# Substitutions in a minibinder against RsfS

The target is the ribosomal silencing factor RsfS.

Target sequence: MEVVEIAKIAQQALEDKMGEDIKVLDLKGISNIADYFVIASGNNVNHLRAMADEVEQKLFKVGVKLHHSEGYSVATWILLDFGNILVHLFNKEQREFYSLDHLWGDAKNV

Starting binder sequence: GEEYYELELIKKEDDKEKIVNAVRIPVDAPPEDIKILIRIFERFKRRGEKNGIDYEIKFIYKSN

The two are predicted to dock like this:
Amino acid sequence: MEVVEIAKIAQQALEDKMGEDIKVLDLKGISNIADYFVIASGNNVNHLRAMADEVEQKLFKVGVKLHHSEGYSVATWILLDFGNILVHLFNKEQREFYSLDHLWGDAKNV
Amino acid sequence: GEEYYELELIKKEDDKEKIVNAVRIPVDAPPEDIKILIRIFERFKRRGEKNGIDYEIKFIYKSN
Repeated sequence: MEVVEIAKIAQQALEDKMGEDIKVLDLKGISNIADYFVIASGNNVNHLRAMADEVEQKLFKVGVKLHHSEGYSVATWILLDFGNILVHLFNKEQREFYSLDHLWGDAKNV
Repeated sequence: GEEYYELELIKKEDDKEKIVNAVRIPVDAPPEDIKILIRIFERFKRRGEKNGIDYEIKFIYKSN
């Protein structure tokens, strides 16, 4: 399975859970952090956790296992690390503050 | 606020240092925010070193 297809599955999982302002950023050739960032906003703790659960569940169904997660309990910023894809789930305040989608501003939205 | 942490990614080249990325972190941010940012910067540093680029990560407390 191509890495971009994995990113698209994560994007779909976030759409299915009503994630907001979902971006898939292609970092290949721009940064060596990952191949893709998948970034989305959620409205509250329960929404962010539901989004994270759906991403992990859908990727697990296609044989992509979660390597590491951070922030699930506090759920103002949740990281899901799938190796070549990092999924970032923010409440809106934290997304604006950290502006990760602008830190690598040359990355193309897929 | 007037107090924050700053996580800096620094490229070292010919005895010169250049900040190539920096993120401000509120002093009251959850520790998990710091862990996420450090993981991201360490991934950048580790992969850059495989290509012969010398990076340093600095975590700095700042106040006005």

Every structure and outcome here comes from a computational prediction of the interface, and none has been confirmed by experiment.

## F44I

Q: Binder Phe44, on the helix, rests against target Ile33. How does a smaller, branched isoleucine fare there?

A: It is favored by the calculation, and the variant becomes the current lead. Ile44 still touches target Ile33, and its backbone hydrogen-bonds to target Asn32. Binder Arg24 and Glu32 also reach target Phe97 and Val74, respectively. Removing the ring may let the helix settle against the target loop.

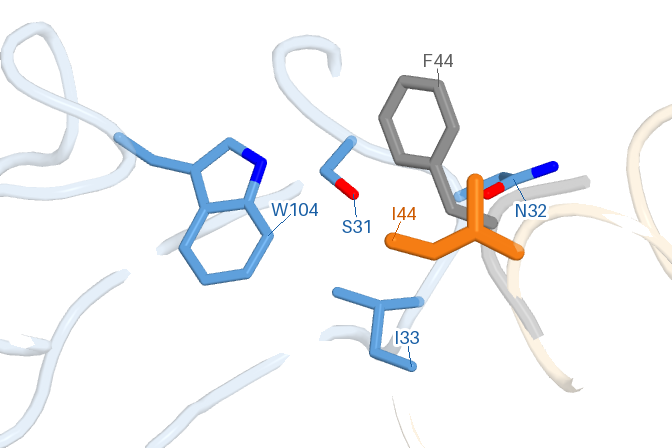
F44I beside target Ser31, Asn32, Ile33 and Trp104, with the old side chain gray, the new one orange and target residues blue. Here and below, any dashes link polar atoms that lie close in one sampled model; some don't hold up in repeat predictions, and the text doesn't count them.

## E32R

Q: Binder Glu32, early in the helix, lies against target loop residues Gly71 and Val74. What does reversing its charge do?

A: The substitution is predicted to be severely damaging and is dropped. The binder can no longer be placed reliably, so there are no new contacts to explain the result. Arginine's length or its positive charge could be responsible.

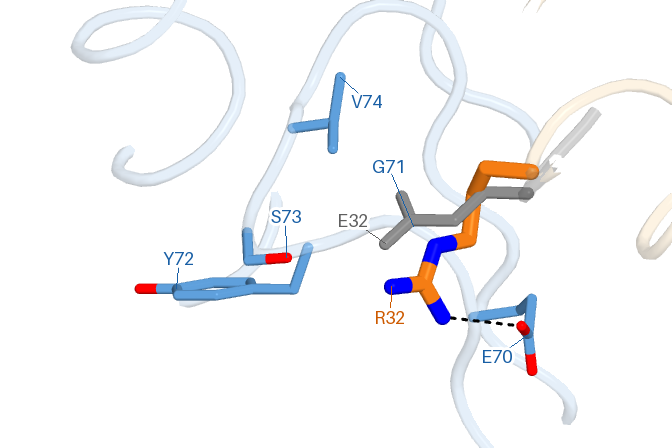
E32R beside the target stretch from Glu70 to Val74.

## P26W, L37Y and R43Q

Q: Binder Pro26, in a loop, touches target Phe97 and Tyr98, and helix residue Leu37 meets target Trp77 and Tyr98. Binder Arg43 forms a salt bridge with target Asp81 and hydrogen-bonds to the backbone of target Ile33 and Gly83. What follows from two large aromatics and a glutamine?

A: The calculation strongly disfavors the variant, and the current lead stands. No dependable binding arrangement emerges. The rings may crowd the target's aromatic patch, and glutamine cannot form a salt bridge, but these effects cannot be separated.

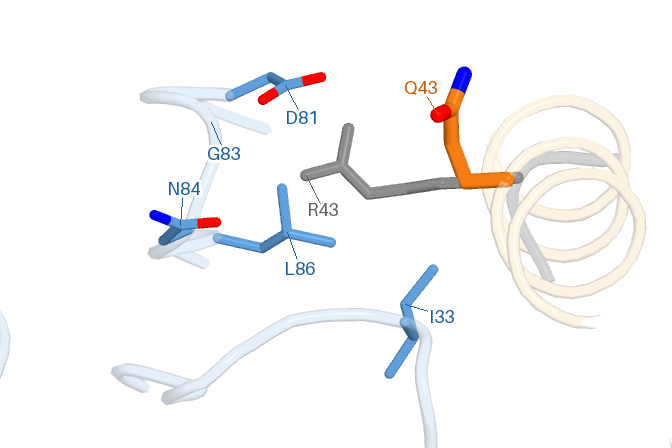
R43Q, overlaid on the earlier design's pose, with target Ile33, Asp81, Gly83, Asn84 and Leu86.

## G48K

Q: Binder Gly48, late in the helix, only grazes target Asn32. How does adding a lysine side chain turn out?

A: It is disfavored by the calculation and is not kept. Lys48 makes no firmer contact, while binder Ile44 loses its hydrogen bond to target Asn32. Binder Arg24 and Arg43 also stop packing against target Phe97 and Ile33, respectively. The added bulk may nudge the helix out of position.

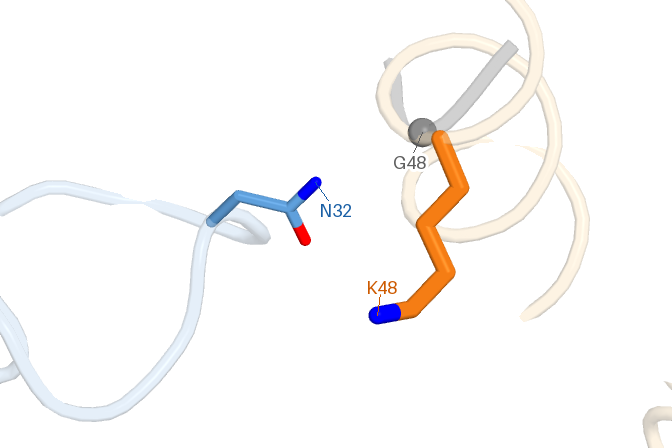
G48K beside target Asn32.

## I40L

Q: Binder Ile40, in the middle of the helix, contacts target Ile33. Does swapping it for its isomer leucine matter?

A: The swap is predicted to be advantageous and joins the current lead. Leu40 retains target Ile33 and adds target His88, although binder Arg24 loses target Phe97. Leucine branches farther from the backbone, which probably helps it reach the target's strands and also suits a helix.

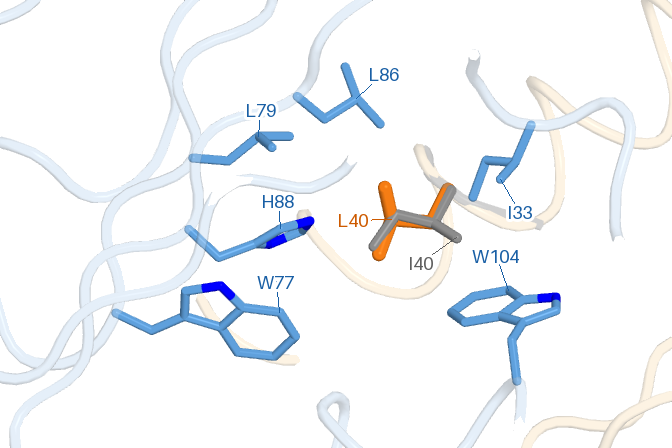
I40L among target Ile33, Trp77, Leu79, Leu86, His88 and Trp104.

## L40K

Q: Binder Leu40 now sits against target Ile33 and His88. What happens with lysine at this helix position?

A: The variant is heavily disfavored by the calculation, so leucine stays. The model finds no convincing way to dock the binder. A likely reason is the cost of burying a charged amine in largely nonpolar surroundings.

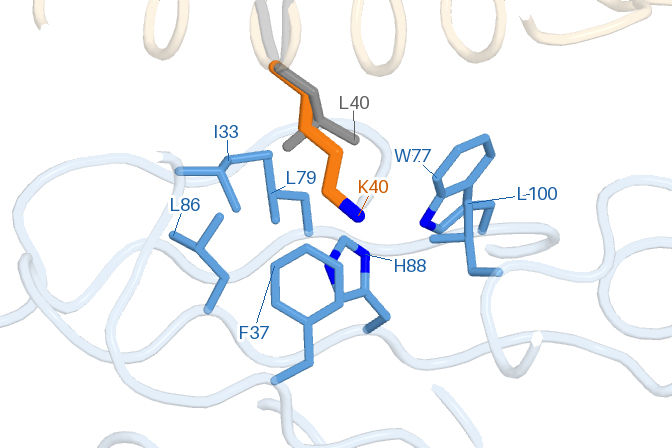
L40K, overlaid on the earlier design's pose, with target residues including Ile33, Trp77, Leu79 and His88.

## R39Y

Q: Binder Arg39, on the helix, touches and hydrogen-bonds to target His68. How does tyrosine compare?

A: It is predicted to be tolerated, with no clear gain, and the current lead is unchanged. Tyr39 lies across target His68, Leu79 and Asp81 and hydrogen-bonds to Asp81. The bond to His68 disappears, and binder Lys35 loses target Glu70, so gains and losses may cancel.

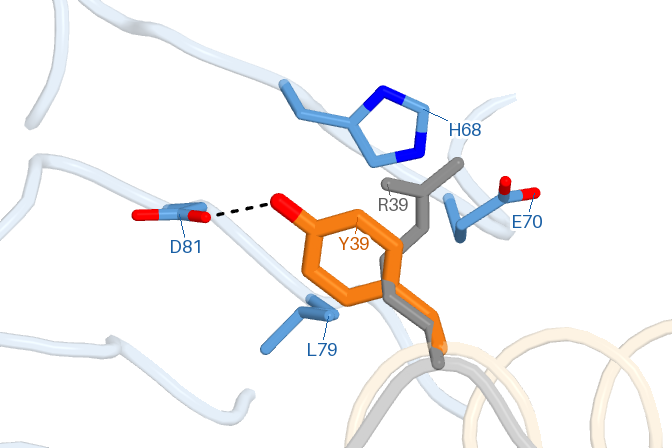
R39Y with target His68, Glu70, Leu79 and Asp81.

## N21K, R39Y and N51E

Q: Binder Asn21, on the second strand, brushes target Leu103 and Trp104. On the binder helix, Arg39 bonds to target His68, and Asn51 has no lasting contact. What do these substitutions do together?

A: The calculation favors the combination, and all three enter the current lead. Lys21 hydrogen-bonds to the backbone of target Leu103 and lies against target Trp104. Tyr39 again meets target His68, Leu79 and Asp81, while Glu51 only skims target Asn32. Since R39Y alone is neutral, the longer reach of Lys21 is a plausible source of the gain, but no variant isolates it.

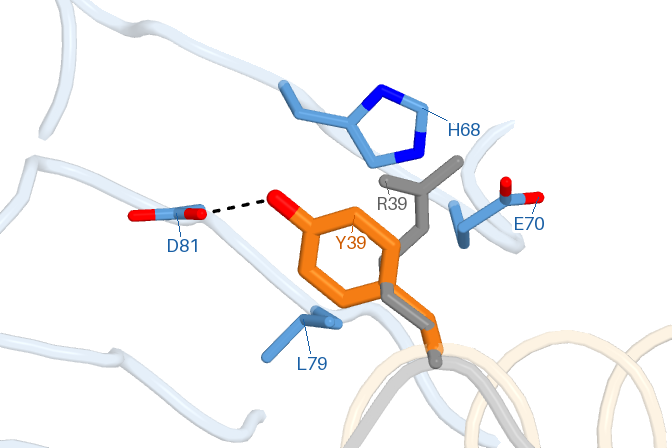
R39Y in the combined variant, with target His68, Glu70, Leu79 and Asp81.

## K12I, R24K and K50L

Q: Binder Lys12, on the first strand, and Lys50, on the helix, make no consistent target contact. Binder Arg24, on the second strand, scarcely reaches target Phe97 and Tyr98. What comes of changing all three?

A: The calculation is essentially indifferent, and the substitutions are set aside. Ile12 and Leu50 gain no partner, and Lys24 is as marginal as the arginine. These positions seem to contribute little to the interface.

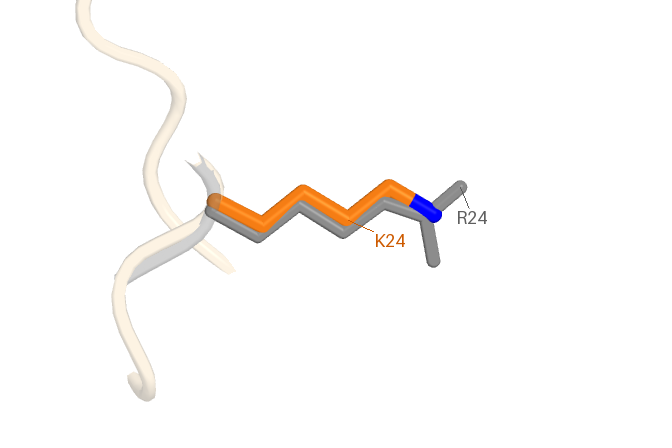
R24K, with no target residue near enough to be drawn.

## E32D, D33S and K58R

Q: On the binder helix, Glu32 touches target Gly71 and Val74, while Asp33 rests on target Trp77 and Tyr98 and hydrogen-bonds to target Gln94 and Tyr98. Binder Lys58, on the third strand, has no regular partner. How does this set fare?

A: It is predicted to be tolerated, but does not replace the current lead. Asp32 keeps both loop contacts, Ser33 retains only packing against target Tyr98, and Arg58 stays uninvolved. The hydrogen bonds of Asp33 thus appear dispensable in this setting.

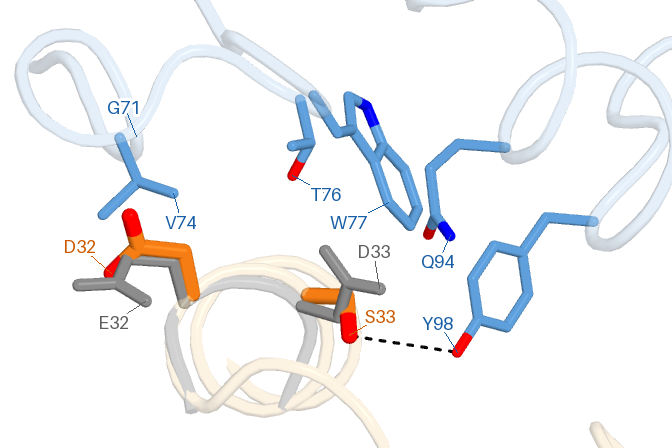
D33S and E32D with target Gly71, Val74, Thr76, Trp77, Gln94 and Tyr98.

## E13V, E32D and D33S

Q: Binder Glu32, against target Gly71 and Val74, and Asp33, bonded to target Gln94 and Tyr98, are shortened again. What if valine also replaces binder Glu13, a first-strand residue without stable target contact?

A: The predicted effect is again neutral, and nothing is carried forward. Val13 finds no partner, Asp32 holds the loop contacts, and Ser33 touches target Trp77 and Tyr98. Fitting against those rings may be enough at position 33.

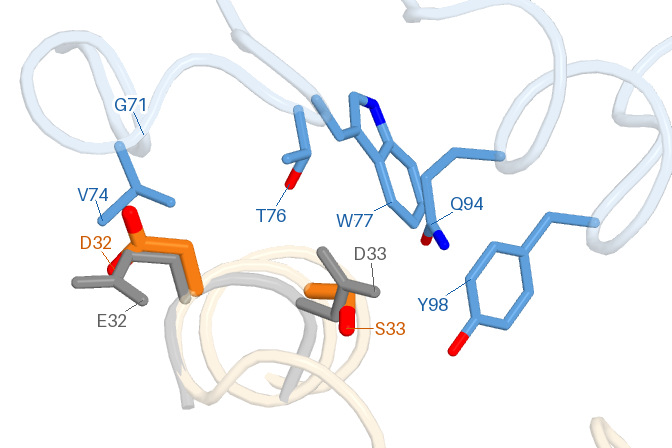
D33S and E32D near target residues including Val74, Trp77 and Tyr98.

## I36V, Y39V and L40I

Q: Along the binder helix, Ile36 contacts target Glu70, Trp77 and Leu79, and Tyr39 contacts target His68, Leu79 and Asp81. Binder Leu40 now meets target Ile33, Trp77, Leu79 and His88. How do two valines and an isoleucine perform?

A: They are predicted to be highly damaging and are discarded. Val36 keeps the same partners, but Val39 touches only target Glu70, and Ile40 loses target Leu79 and His88. Binder Asp33 trades its hydrogen bond to target Tyr98 for one to target Thr76. Thinner packing around Leu79 is a likely cause. L40I reverses an earlier gain, though its share of this loss is unknown.

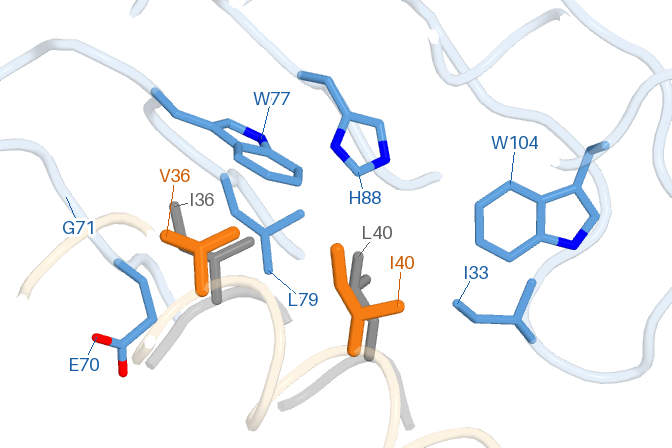
L40I and I36V with target residues including Ile33, Glu70, Trp77, Leu79 and His88.

## K35N

Q: Binder Lys35, on the helix, makes only glancing contact with target Glu70. What is the effect of an uncharged asparagine?

A: The calculation shows no real preference, and the current lead keeps lysine. Asn35 is just as loosely associated with target Glu70, suggesting that the lysine's charge adds little.

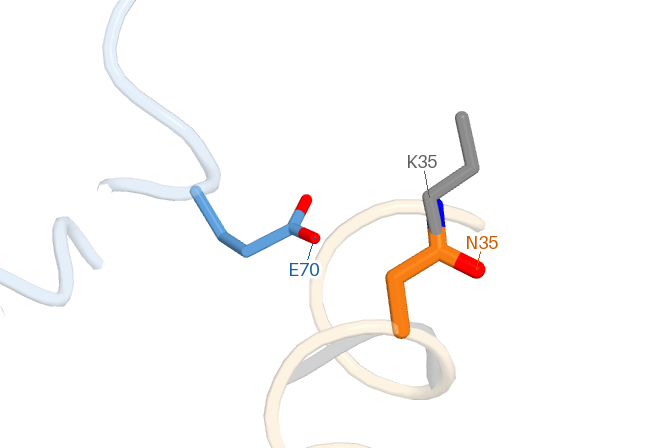
K35N beside target Glu70.

## V20T, K35R and Y39V

Q: Binder Val20, on the second strand, has no persistent target contact. On the binder helix, Lys35 grazes target Glu70, and Tyr39 covers target His68, Leu79 and Asp81. Where does this combination land?

A: It is predicted to be tolerated, about level with the current lead, and is not adopted. Arg35 forms a salt bridge with target Glu70, Val39 touches only that glutamate, and Thr20 remains uninvolved. The bridge may offset the lost tyrosine contacts, or those contacts may matter little. This hints that the earlier loss with Y39V involves positions 36 or 40.

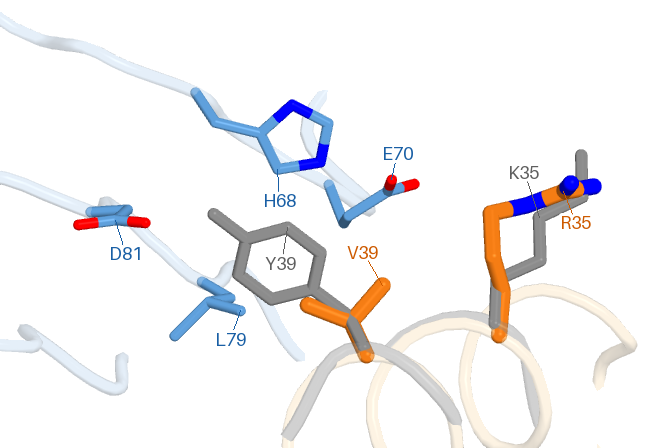
Y39V and K35R with target His68, Glu70, Leu79 and Asp81.

## I36E, R43E and Y55R

Q: On the binder helix, Ile36 sits on target Glu70, Trp77 and Leu79, while Arg43 pairs with target Asp81 and bonds to the backbone of target Ile33 and Gly83. Binder Tyr55, on the third strand, brushes target Asn32. What do the new charges do?

A: The variant is strongly disfavored by the calculation and is rejected. Glu36 hydrogen-bonds to target Trp77 but loses target Leu79, and Glu43 places its negative charge beside target Asp81. Binder Arg47 takes up a salt bridge with that aspartate, and Arg55 bonds to target Asn32. Repulsion and lost hydrophobic packing probably outweigh these additions, although no single substitution can be blamed.

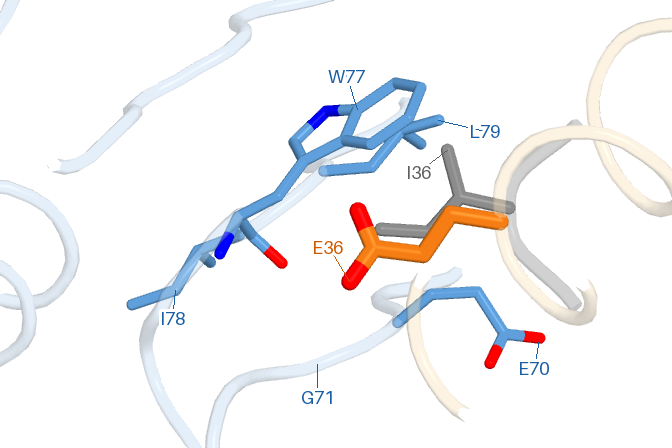
I36E with target Glu70, Gly71, Trp77, Ile78 and Leu79.

## E32D

Q: Binder Glu32 reaches from the helix to target Gly71 and Val74. What does shortening it do when nothing else changes?

A: Aspartate is predicted to be tolerated without benefit, so glutamate remains. Asp32 keeps target Gly71, loses target Val74 and sits near the like charge of target Glu70. Given the arginine result, this position seems to suit acidic or shorter side chains, though the contacts do not show why.

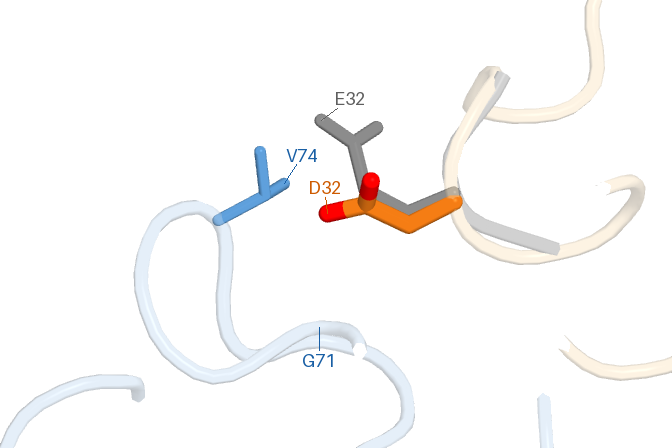
E32D with target Gly71 and Val74.

## P30E

Q: Binder Pro30, in the loop before the helix, lightly touches target Thr76 and Gln94. How does a flexible, charged glutamate fare?

A: It is neither favored nor disfavored by the calculation, and proline is retained. Glu30 gains contact with target Val74, while binder Asp33 loses its hydrogen bond to target Tyr98. These changes at the edge of the interface may balance out.

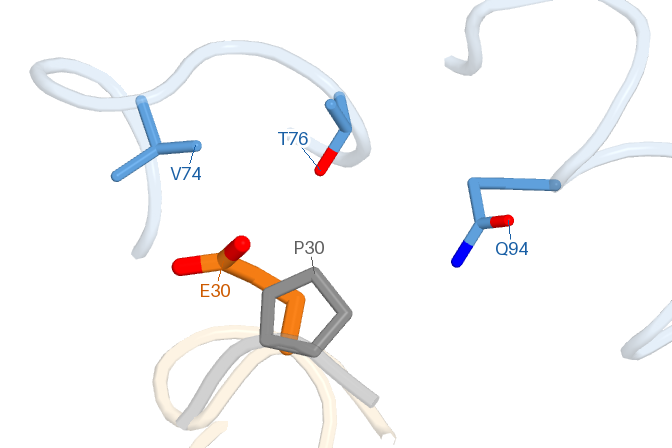
P30E with target Val74, Thr76 and Gln94.

## What RsfS wants from a binder

The best design carries N21K, R39Y, I40L, F44I and N51E. The calculation favors it over the starting binder by a large margin and models its interface with confidence.

Final binder sequence: GEEYYELELIKKEDDKEKIVKAVRIPVDAPPEDIKILIYLFERIKRRGEKEGIDYEIKFIYKSN

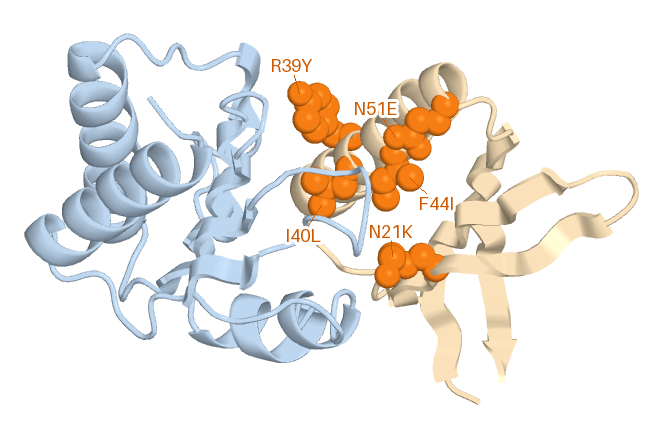
The final complex, with the target pale blue, the binder pale orange and side chains that differ from the start as orange spheres.

The predictions favor a helix with an aliphatic face. Binder Ile36, Leu37 and Leu40 together cover target Ile33, Trp77, Leu79, His88 and Tyr98. Leucine is preferred to isoleucine at binder position 40, and isoleucine to phenylalanine at position 44, beside target Ile33.

Polar contacts border this core. Binder Arg43 pairs with target Asp81 and, along with binder Arg47, bonds to the backbone of the target's loops. Binder Tyr39 also bonds to Asp81, although arginine does about as well there. On the other flank, binder Val23 and Pro26 cover target Phe97, Tyr98 and Leu103, and binder Lys21, part of a favored combination, reaches target Trp104. Position 32 accepts either acidic residue, while positions 24, 30, 33 and 35 tolerate the replacements tried.

The predictions argue against arginine at binder position 32 and lysine at 40 or 48. They also disfavor combinations that thin the packing at 36, 39 and 40, put acids at 36 and 43, or add large aromatics at 26 and 37 while removing Arg43.